Student: The target is the cell division protein SepF from Acaryochloris: MDNLLSFQGVSPHKIRVYHPKSFEDAEEAINTMRTDDMLLVNLVAVKPTLAQRLADYFAGSTFALSGEYIEIGKKVFLLAPPSFSVKRMMASA

The starting design is a 90-residue minibinder: MEEEERRRRRRALRRIAIILKIVAKAKKNGKDTVIVYLYDGGVSPNPPPPDEKAPPLEIDLRLSFEEILRKIIEFLKKQGEPGVEMEVVN

Co-folded model of the target and the binder:
Amino acid sequence: MDNLLSFQGVSPHKIRVYHPKSFEDAEEAINTMRTDDMLLVNLVAVKPTLAQRLADYFAGSTFALSGEYIEIGKKVFLLAPPSFSVKRMMASA
Amino acid sequence: MEEEERRRRRRALRRIAIILKIVAKAKKNGKDTVIVYLYDGGVSPNPPPPDEKAPPLEIDLRLSFEEILRKIIEFLKKQGEPGVEMEVVN
């Protein structure tokens, strides 16, 4: 059936747009960074207090994975995995 | 081969990330639109001099980021970049 990544074993180099509404959703989203996908996280529809807690979770988790966490709009974030860190990609241009 | 396609996709992803940063800066400055120009070596909000070609993309910043991302991907594909896959996950 599915192993850990077979269901999520899509080709690297895609952008996933995620609308997490819980910490469980956020954990699922962070696992995408382990497959070298970029993540666009949209918390616009989330109540302000939960949105802040989820944003903090994403920032901490991304930092722990050595990725890059960038606010690109109000409650909208780009999460770049270490292999595709925006800072590193721009420097190698 | 597959490696060449992977390299082209990586370049396209880098351009998308840079365009999104330009978009974010423009939104922070209160703009309703921004124009980005696609140069051989990268992307920039600065228009080319008259003797240089850099295809423009005008972006309506009132759109959702999902819609903006979709427009960026389509623009790059029209310019010969490989299609970057966008997947909306709930």
């Amino acid at each position: 059936m599915d192993n850990l990544l077979s269901f999520q074993g899509v080709s690297p180099h895609k952008i996933r747009v995620y609308h997490p509404k819980s910490f469980e959703d956020a954990e699922e989203a962070i696992n995408t960074m382990r497959t070298d996908d970029m993540l666009l996280v949209n918390l616009v529809a989330v109540k302000p207090t939960l949105a802040q807690r989820l944003a903090d979770y994403f920032a901490g988790s991304t930092f722990a994975l050595s990725g890059e966490y960038i606010e690109i709009g109000k409650k909208v974030f780009l999460l770049a995995p270490p292999s595709f860190s925006v800072k590193r990609m721009m420097a190698s241009a | 081969m597959e490696e060449e396609e992977r390299r082209r996709r990586r370049r396209a992803l880098r351009r998308i990330a840079i365009i999104l940063k330009i978009v974010a800066k423009a939104k922070k400055n209160g703009k309703d639109t921004v124009i980005v120009y696609l140069y051989d070596g990268g992307v920039s909000p600065n228009p080319p001099p008259p003797d240089e070609k850099a295809p423009p993309l005008e972006i309506d910043l009132r759109l959702s980021f999902e819609e903006i991302l979709r427009k960026i991907i389509e623009f790059l594909k029209k310019q010969g970049e490989p299609g970057v896959e966008m997947e909306v996950v709930n």

How does it sit on the target?

Tutor: The binder's last strand pairs with a target strand, with backbone hydrogen bonds from binder E85, E87 and V89 to target I15 and V17. Helix 1 lies across target H13, I15, M38, I72 and F84, while helix 2 reaches target V17, H19 and V76. All structures and binding changes here are computed by a model that assesses predicted interfaces; none is measured.

Student: What does the mutation A17→V in the binder's helix 1 do?

Tutor: Predicted binding is about the same. Alanine grazes target M38, L78 and V86, while valine settles against L78. Elsewhere, binder N90 loses its backbone hydrogen bond with target H19. The start remains the reference, the best design so far, on which the next step builds.

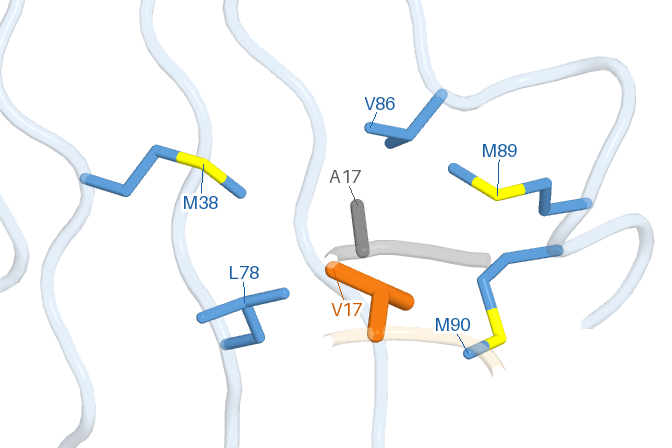
A17→V near target M38, L78 and V86, with the old side chain gray, the new one orange and target residues blue. In every panel, a dashed line is a polar contact in that particular model; a bond that most other predictions lack is treated as absent in the text.

Student: What about L13→M in helix 1 with F65→I in helix 2?

Tutor: The pair is predicted to strengthen binding, and both enter the reference. Methionine keeps leucine's contacts with target H13, I15, M38 and F84 and adds D37. Isoleucine stays on target I72 and V76 but trades G73 for L40. Binder K21 also gains a salt bridge with target E68. A flexible chain at 13 and a smaller one at 65 may fit this largely hydrophobic surface better, though neither can be credited alone.

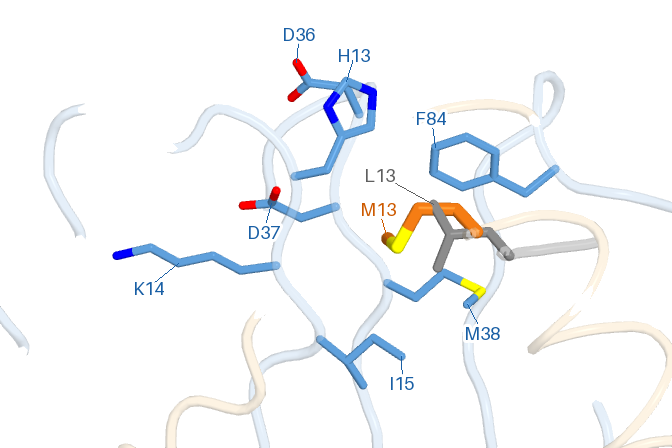
L13→M among target H13, I15, D37, M38 and F84.

Student: And V23→L in helix 1 with E87→Q in the pairing strand?

Tutor: Predicted binding holds level, so neither is kept. Position 23 loses a faint contact with target I72. Glutamine preserves the backbone pairing, but replaces salt bridges to target K14 and R16 with a hydrogen bond to R16, suggesting that the negative charge is dispensable.

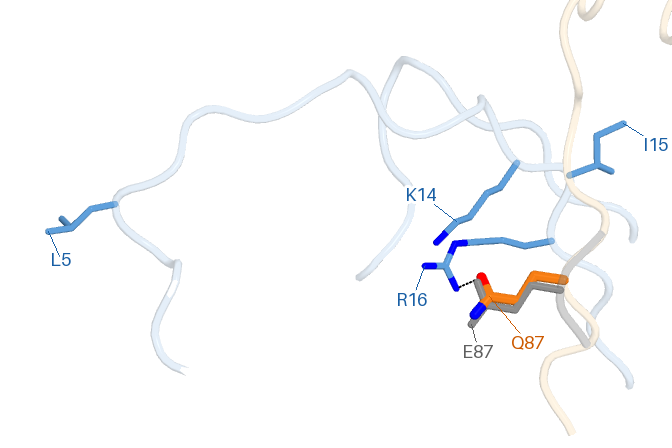
E87→Q beside target K14, I15 and R16.

Student: How does K28→R in helix 1 fare?

Tutor: It makes no appreciable difference to predicted binding, and the reference stands. Lysine has no stable target partner, and arginine only brushes target E71, so this position appears peripheral.

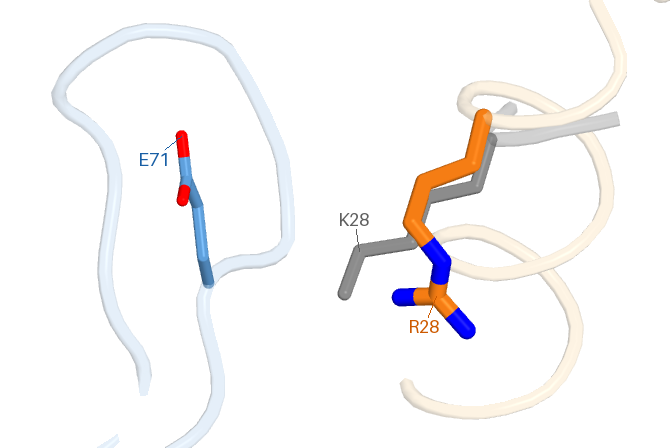
K28→R near target E71.

Student: What about the same exchange earlier in that helix, K21→R?

Tutor: Binding is predicted to stay much the same, so lysine remains. Both positive side chains form the salt bridge with target E68, while their packing shifts from target I70 to V86.

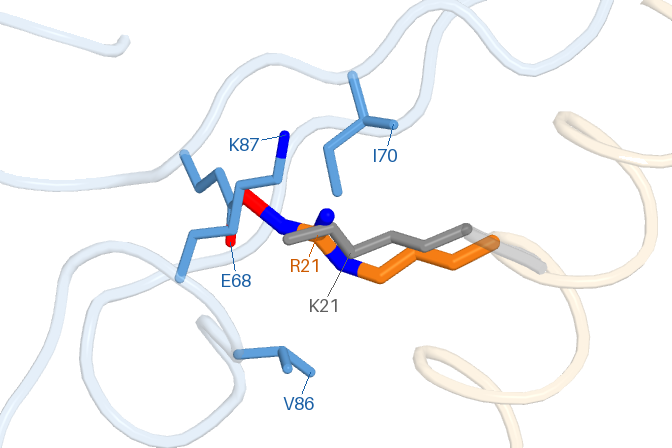
K21→R with target E68, I70 and V86.

Student: What follows from R9→N in helix 1 and L69→Y in helix 2?

Tutor: This step is predicted to weaken binding and is dropped. Asparagine stays against target P12 and H13, adding a hydrogen bond to the H13 backbone, and tyrosine still meets target I15. However, binder E66 loses target V17 and H19, and binder M13 loses target D37. The larger ring may disturb helix 2, but its effect is not isolated.

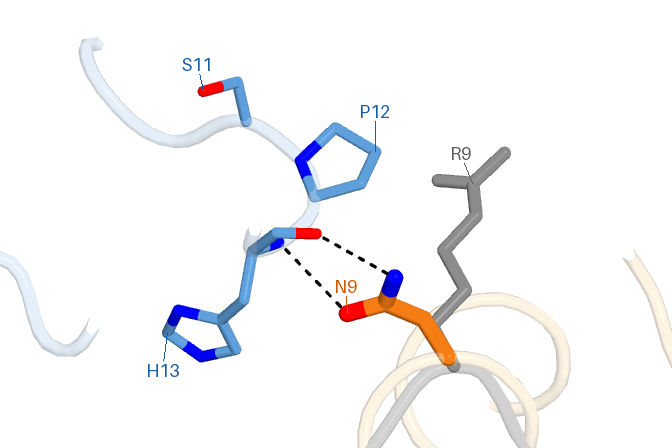
R9→N beside target S11, P12 and H13.

Student: And I18→N in helix 1 with E85→H in the pairing strand?

Tutor: The prediction is essentially unchanged, as is the reference. Asparagine gives up isoleucine's contact with target V86. Histidine, like glutamate, rests against target K14 and bonds to I15 through the backbone, an interaction many side chains can support.

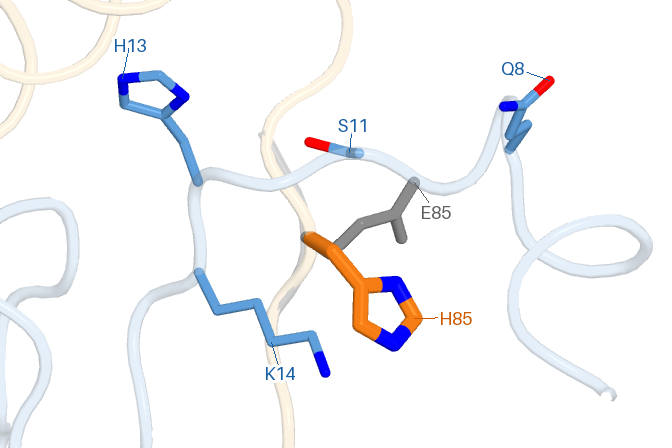
E85→H near target H13 and K14.

Student: What does K27→L in helix 1 do?

Tutor: It is predicted to strengthen binding and joins the reference. Lysine lies against target G73, whereas leucine only skims I72 and G73. Target P12 also loses binder R9 and gains binder E85. An uncharged side chain may suit this edge of the hydrophobic patch, but the contacts do not clearly explain the gain.

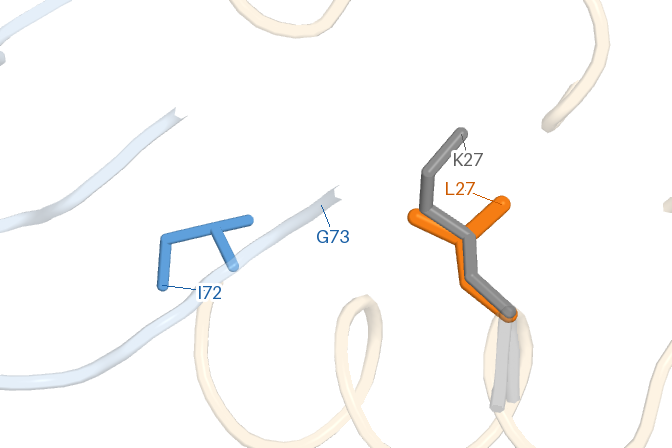
K27→L next to target I72 and G73.

Student: Suppose I65→F restores the original ring, alongside M86→I in the pairing strand?

Tutor: Binding is predicted to weaken sharply, so I65 and M86 stay. Phenylalanine meets the same target residues, L40, I72 and V76. Methionine's packing against target V17 gives way to glancing contacts with I15 and V17. Binder E66 also loses target V17, and binder E85 loses target P12 and its backbone bond with H13. Shorter, branched isoleucine may seat the strand poorly, although either mutation could contribute.

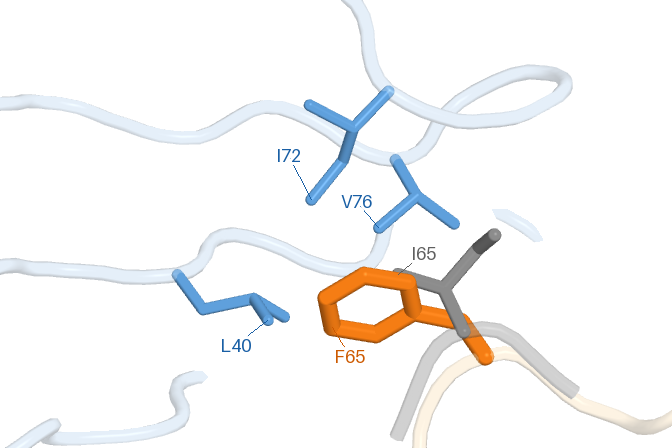
I65→F against target L40, I72 and V76.

Student: How about R9→K on its own?

Tutor: Predicted binding hardly moves, and arginine is retained. Either long, positive side chain lies against target H13. Binder E85 loses its contacts with target P12 and H13, while binder M13 gains target K14 and binder I65 gains target G73.

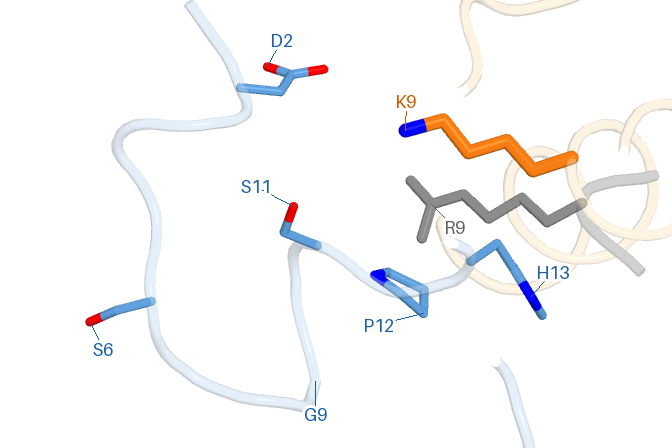
R9→K near target S11, P12 and H13.

Student: What happens with I18→L in helix 1 and V89→Y near the binder's tail?

Tutor: They leave predicted binding about level and are not carried forward. Leucine keeps target V86 and adds M89. Tyrosine retains valine's contacts with target R16, V17 and Y18, adding a hydrogen bond to R16 and a backbone one to H19. Binder N90 loses its own bond to target H19, so some of this may simply be an exchange.

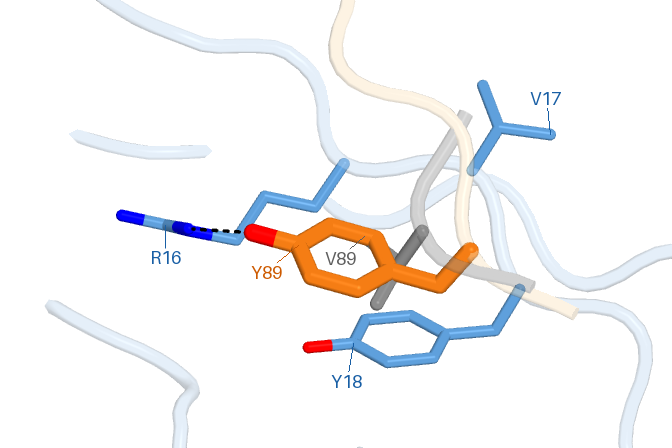
V89→Y beside target R16, V17 and Y18.

Student: And E66→A with L69→F, both in helix 2?

Tutor: These are predicted to weaken binding greatly and are discarded. In the reference, E66 touches target V17 and hydrogen-bonds to H19 and N42, while binder L69 meets target I15. The variant cannot be placed reliably, so its contacts are unknown. Alanine cannot make those side-chain bonds and phenylalanine might crowd the site, but both explanations are inferences.

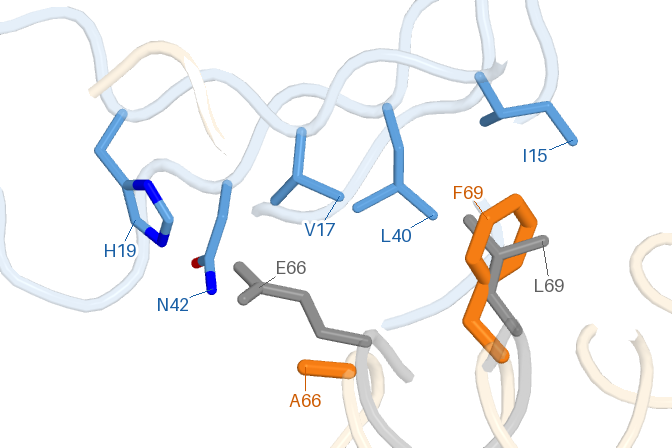
E66→A and L69→F with target I15, V17, H19 and N42.

Student: What about E5→Q in helix 1 with V84→L in the loop before the pairing strand?

Tutor: Weaker binding is predicted, and the reference stands. Neither residue at position 5 has a lasting target contact. Valine rests on target I15, but leucine leaves it and only grazes H13. That lost hydrophobic contact may be the cost, despite a new salt bridge between binder R10 and target D36.

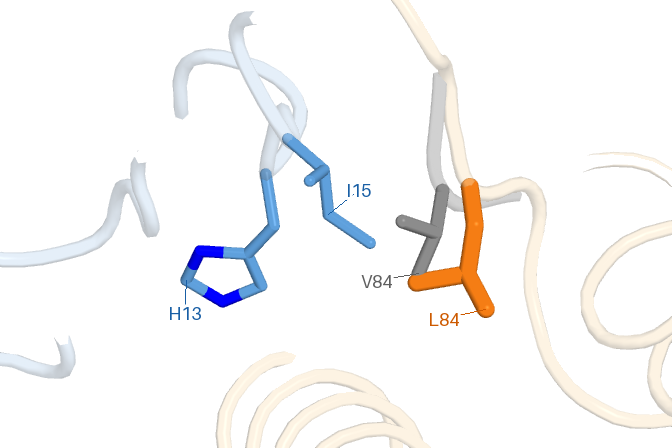
V84→L near target H13 and I15.

Student: How do E2→S and L27→Y in helix 1 fare?

Tutor: Together they are predicted to weaken binding, so neither stays. Serine loses glutamate's contact with target F7, and binder N90 loses its bond to the target H19 backbone. Tyrosine sits more fully on target I72 than leucine does, so closer packing there does not guarantee a gain. The two effects cannot be separated.

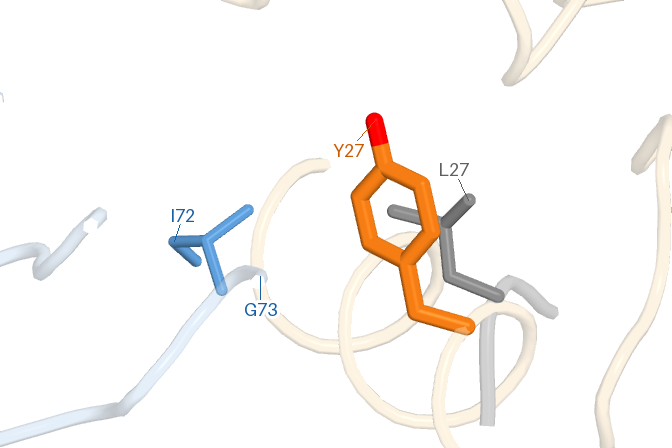
L27→Y beside target I72 and G73.

Student: What about R10→K in helix 1 with E66→W in helix 2?

Tutor: This step is predicted to weaken binding substantially and is set aside. Lysine keeps the contact with target F84. Tryptophan spreads over target V17, L40, N42 and V76 but lacks glutamate's hydrogen bonds to H19 and N42, and binder I65 loses target L40. Bulk seems a poor substitute for those polar interactions, though lysine may share the blame.

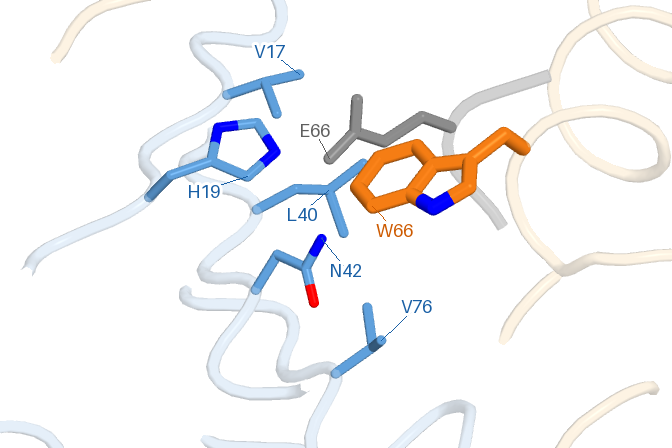
E66→W among target V17, H19, L40, N42 and V76.

Student: And if R10→K comes with A24→I in the same helix?

Tutor: Predicted binding weakens greatly here too, leaving the reference intact. Lysine now only brushes target H13, D36 and F84. Isoleucine touches target I72 as alanine does, but binder L20 loses that partner. The larger residue may prop the helix away, although R10→K occurs in both of these steps and is never tested alone.

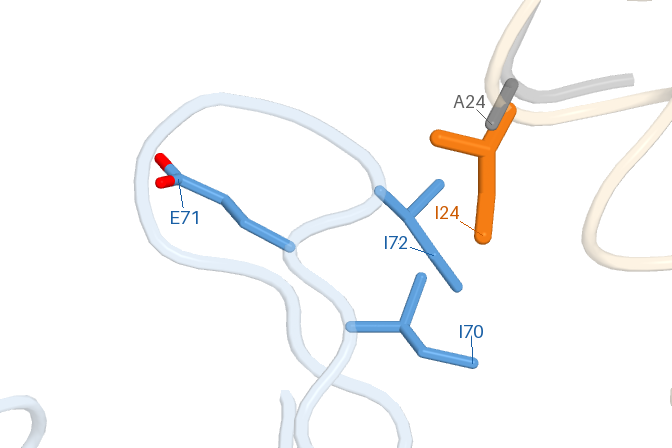
A24→I facing target I70, E71 and I72.

Student: What does reversing a charge in the pairing strand, E87→K, do?

Tutor: Predicted binding is roughly unchanged, and glutamate stays. The salt bridges to target K14 and R16 disappear, and lysine lies against K14 with its positive charge near R16. Backbone bonds to target I15 and V17 persist. As with glutamine, this suggests that the pairing matters more than the charge.

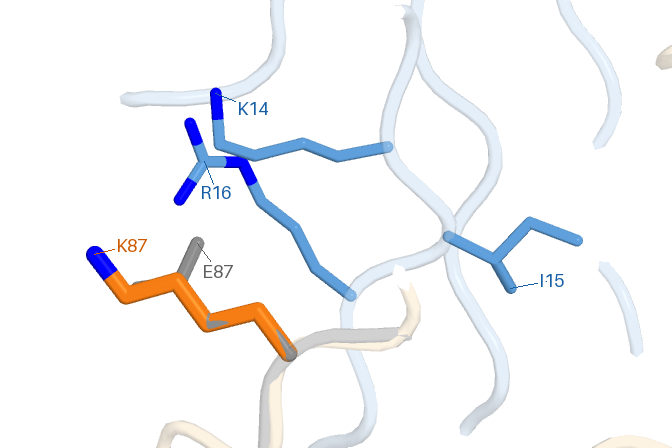
E87→K beside target K14, I15 and R16.

Student: What about R6→H and A17→K in helix 1?

Tutor: The pair is predicted to strengthen binding and becomes part of the reference. Histidine lightly touches target H13 and D36, where arginine has no steady partner. Alanine at 17 meets only target M38, whereas lysine lies along M38, I70 and L78, forms a salt bridge with E68 and hydrogen-bonds to the F84 backbone. Binder R14 loses a bond to target S83, and binder I18 and K21 leave target V86. Lysine's long hydrocarbon stem and charged tip plausibly supply what valine cannot, though histidine may contribute.

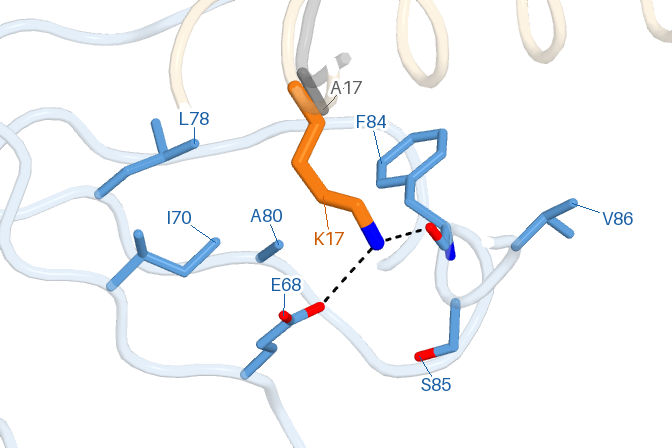
A17→K among target E68, I70, L78 and F84.

Student: Which design is best overall?

Tutor: The one carrying R6→H, L13→M, A17→K, K27→L and F65→I: MEEEEHRRRRRAMRRIKIILKIVAKALKNGKDTVIVYLYDGGVSPNPPPPDEKAPPLEIDLRLSIEEILRKIIEFLKKQGEPGVEMEVVN

It is predicted to bind far more strongly than the start, and its interface is modelled with confidence.

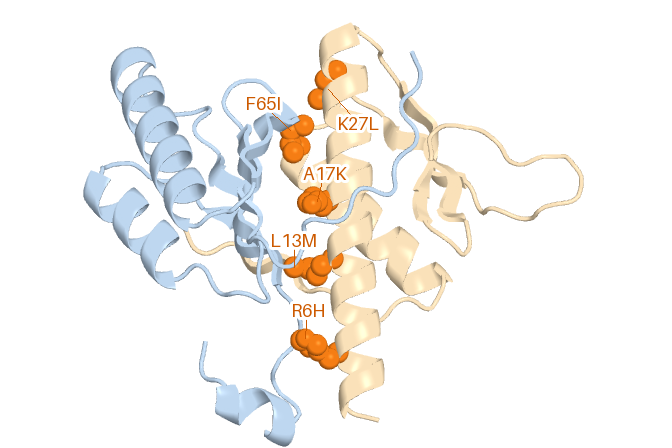
The final complex, with the target pale blue, the binder pale orange and side chains that differ from the start as orange spheres.

Student: So what does this target want from a binder?

Tutor: The predictions favor a strand paired along target H13, I15 and V17, supported by hydrophobic binder V84 and M86. They favor nonpolar helix residues too: binder M13 against target I15, M38 and F84, binder L20 and I65 around target I72, and leucine at nearby binder position 27. Polar groups complete the fit, with binder K17 and K21 reaching target E68, and binder E66 bonding to target H19 and N42. The side chains at binder positions 18, 85 and 87 appear tolerant.

They argue against removing E66's hydrogen-bonding group, enlarging A24 or V84, putting isoleucine at 86, or placing aromatic rings at binder positions 27, 65 and 69, and they favor keeping binder R10. Each of these cautions comes from paired mutations, so the cost of any one change remains uncertain.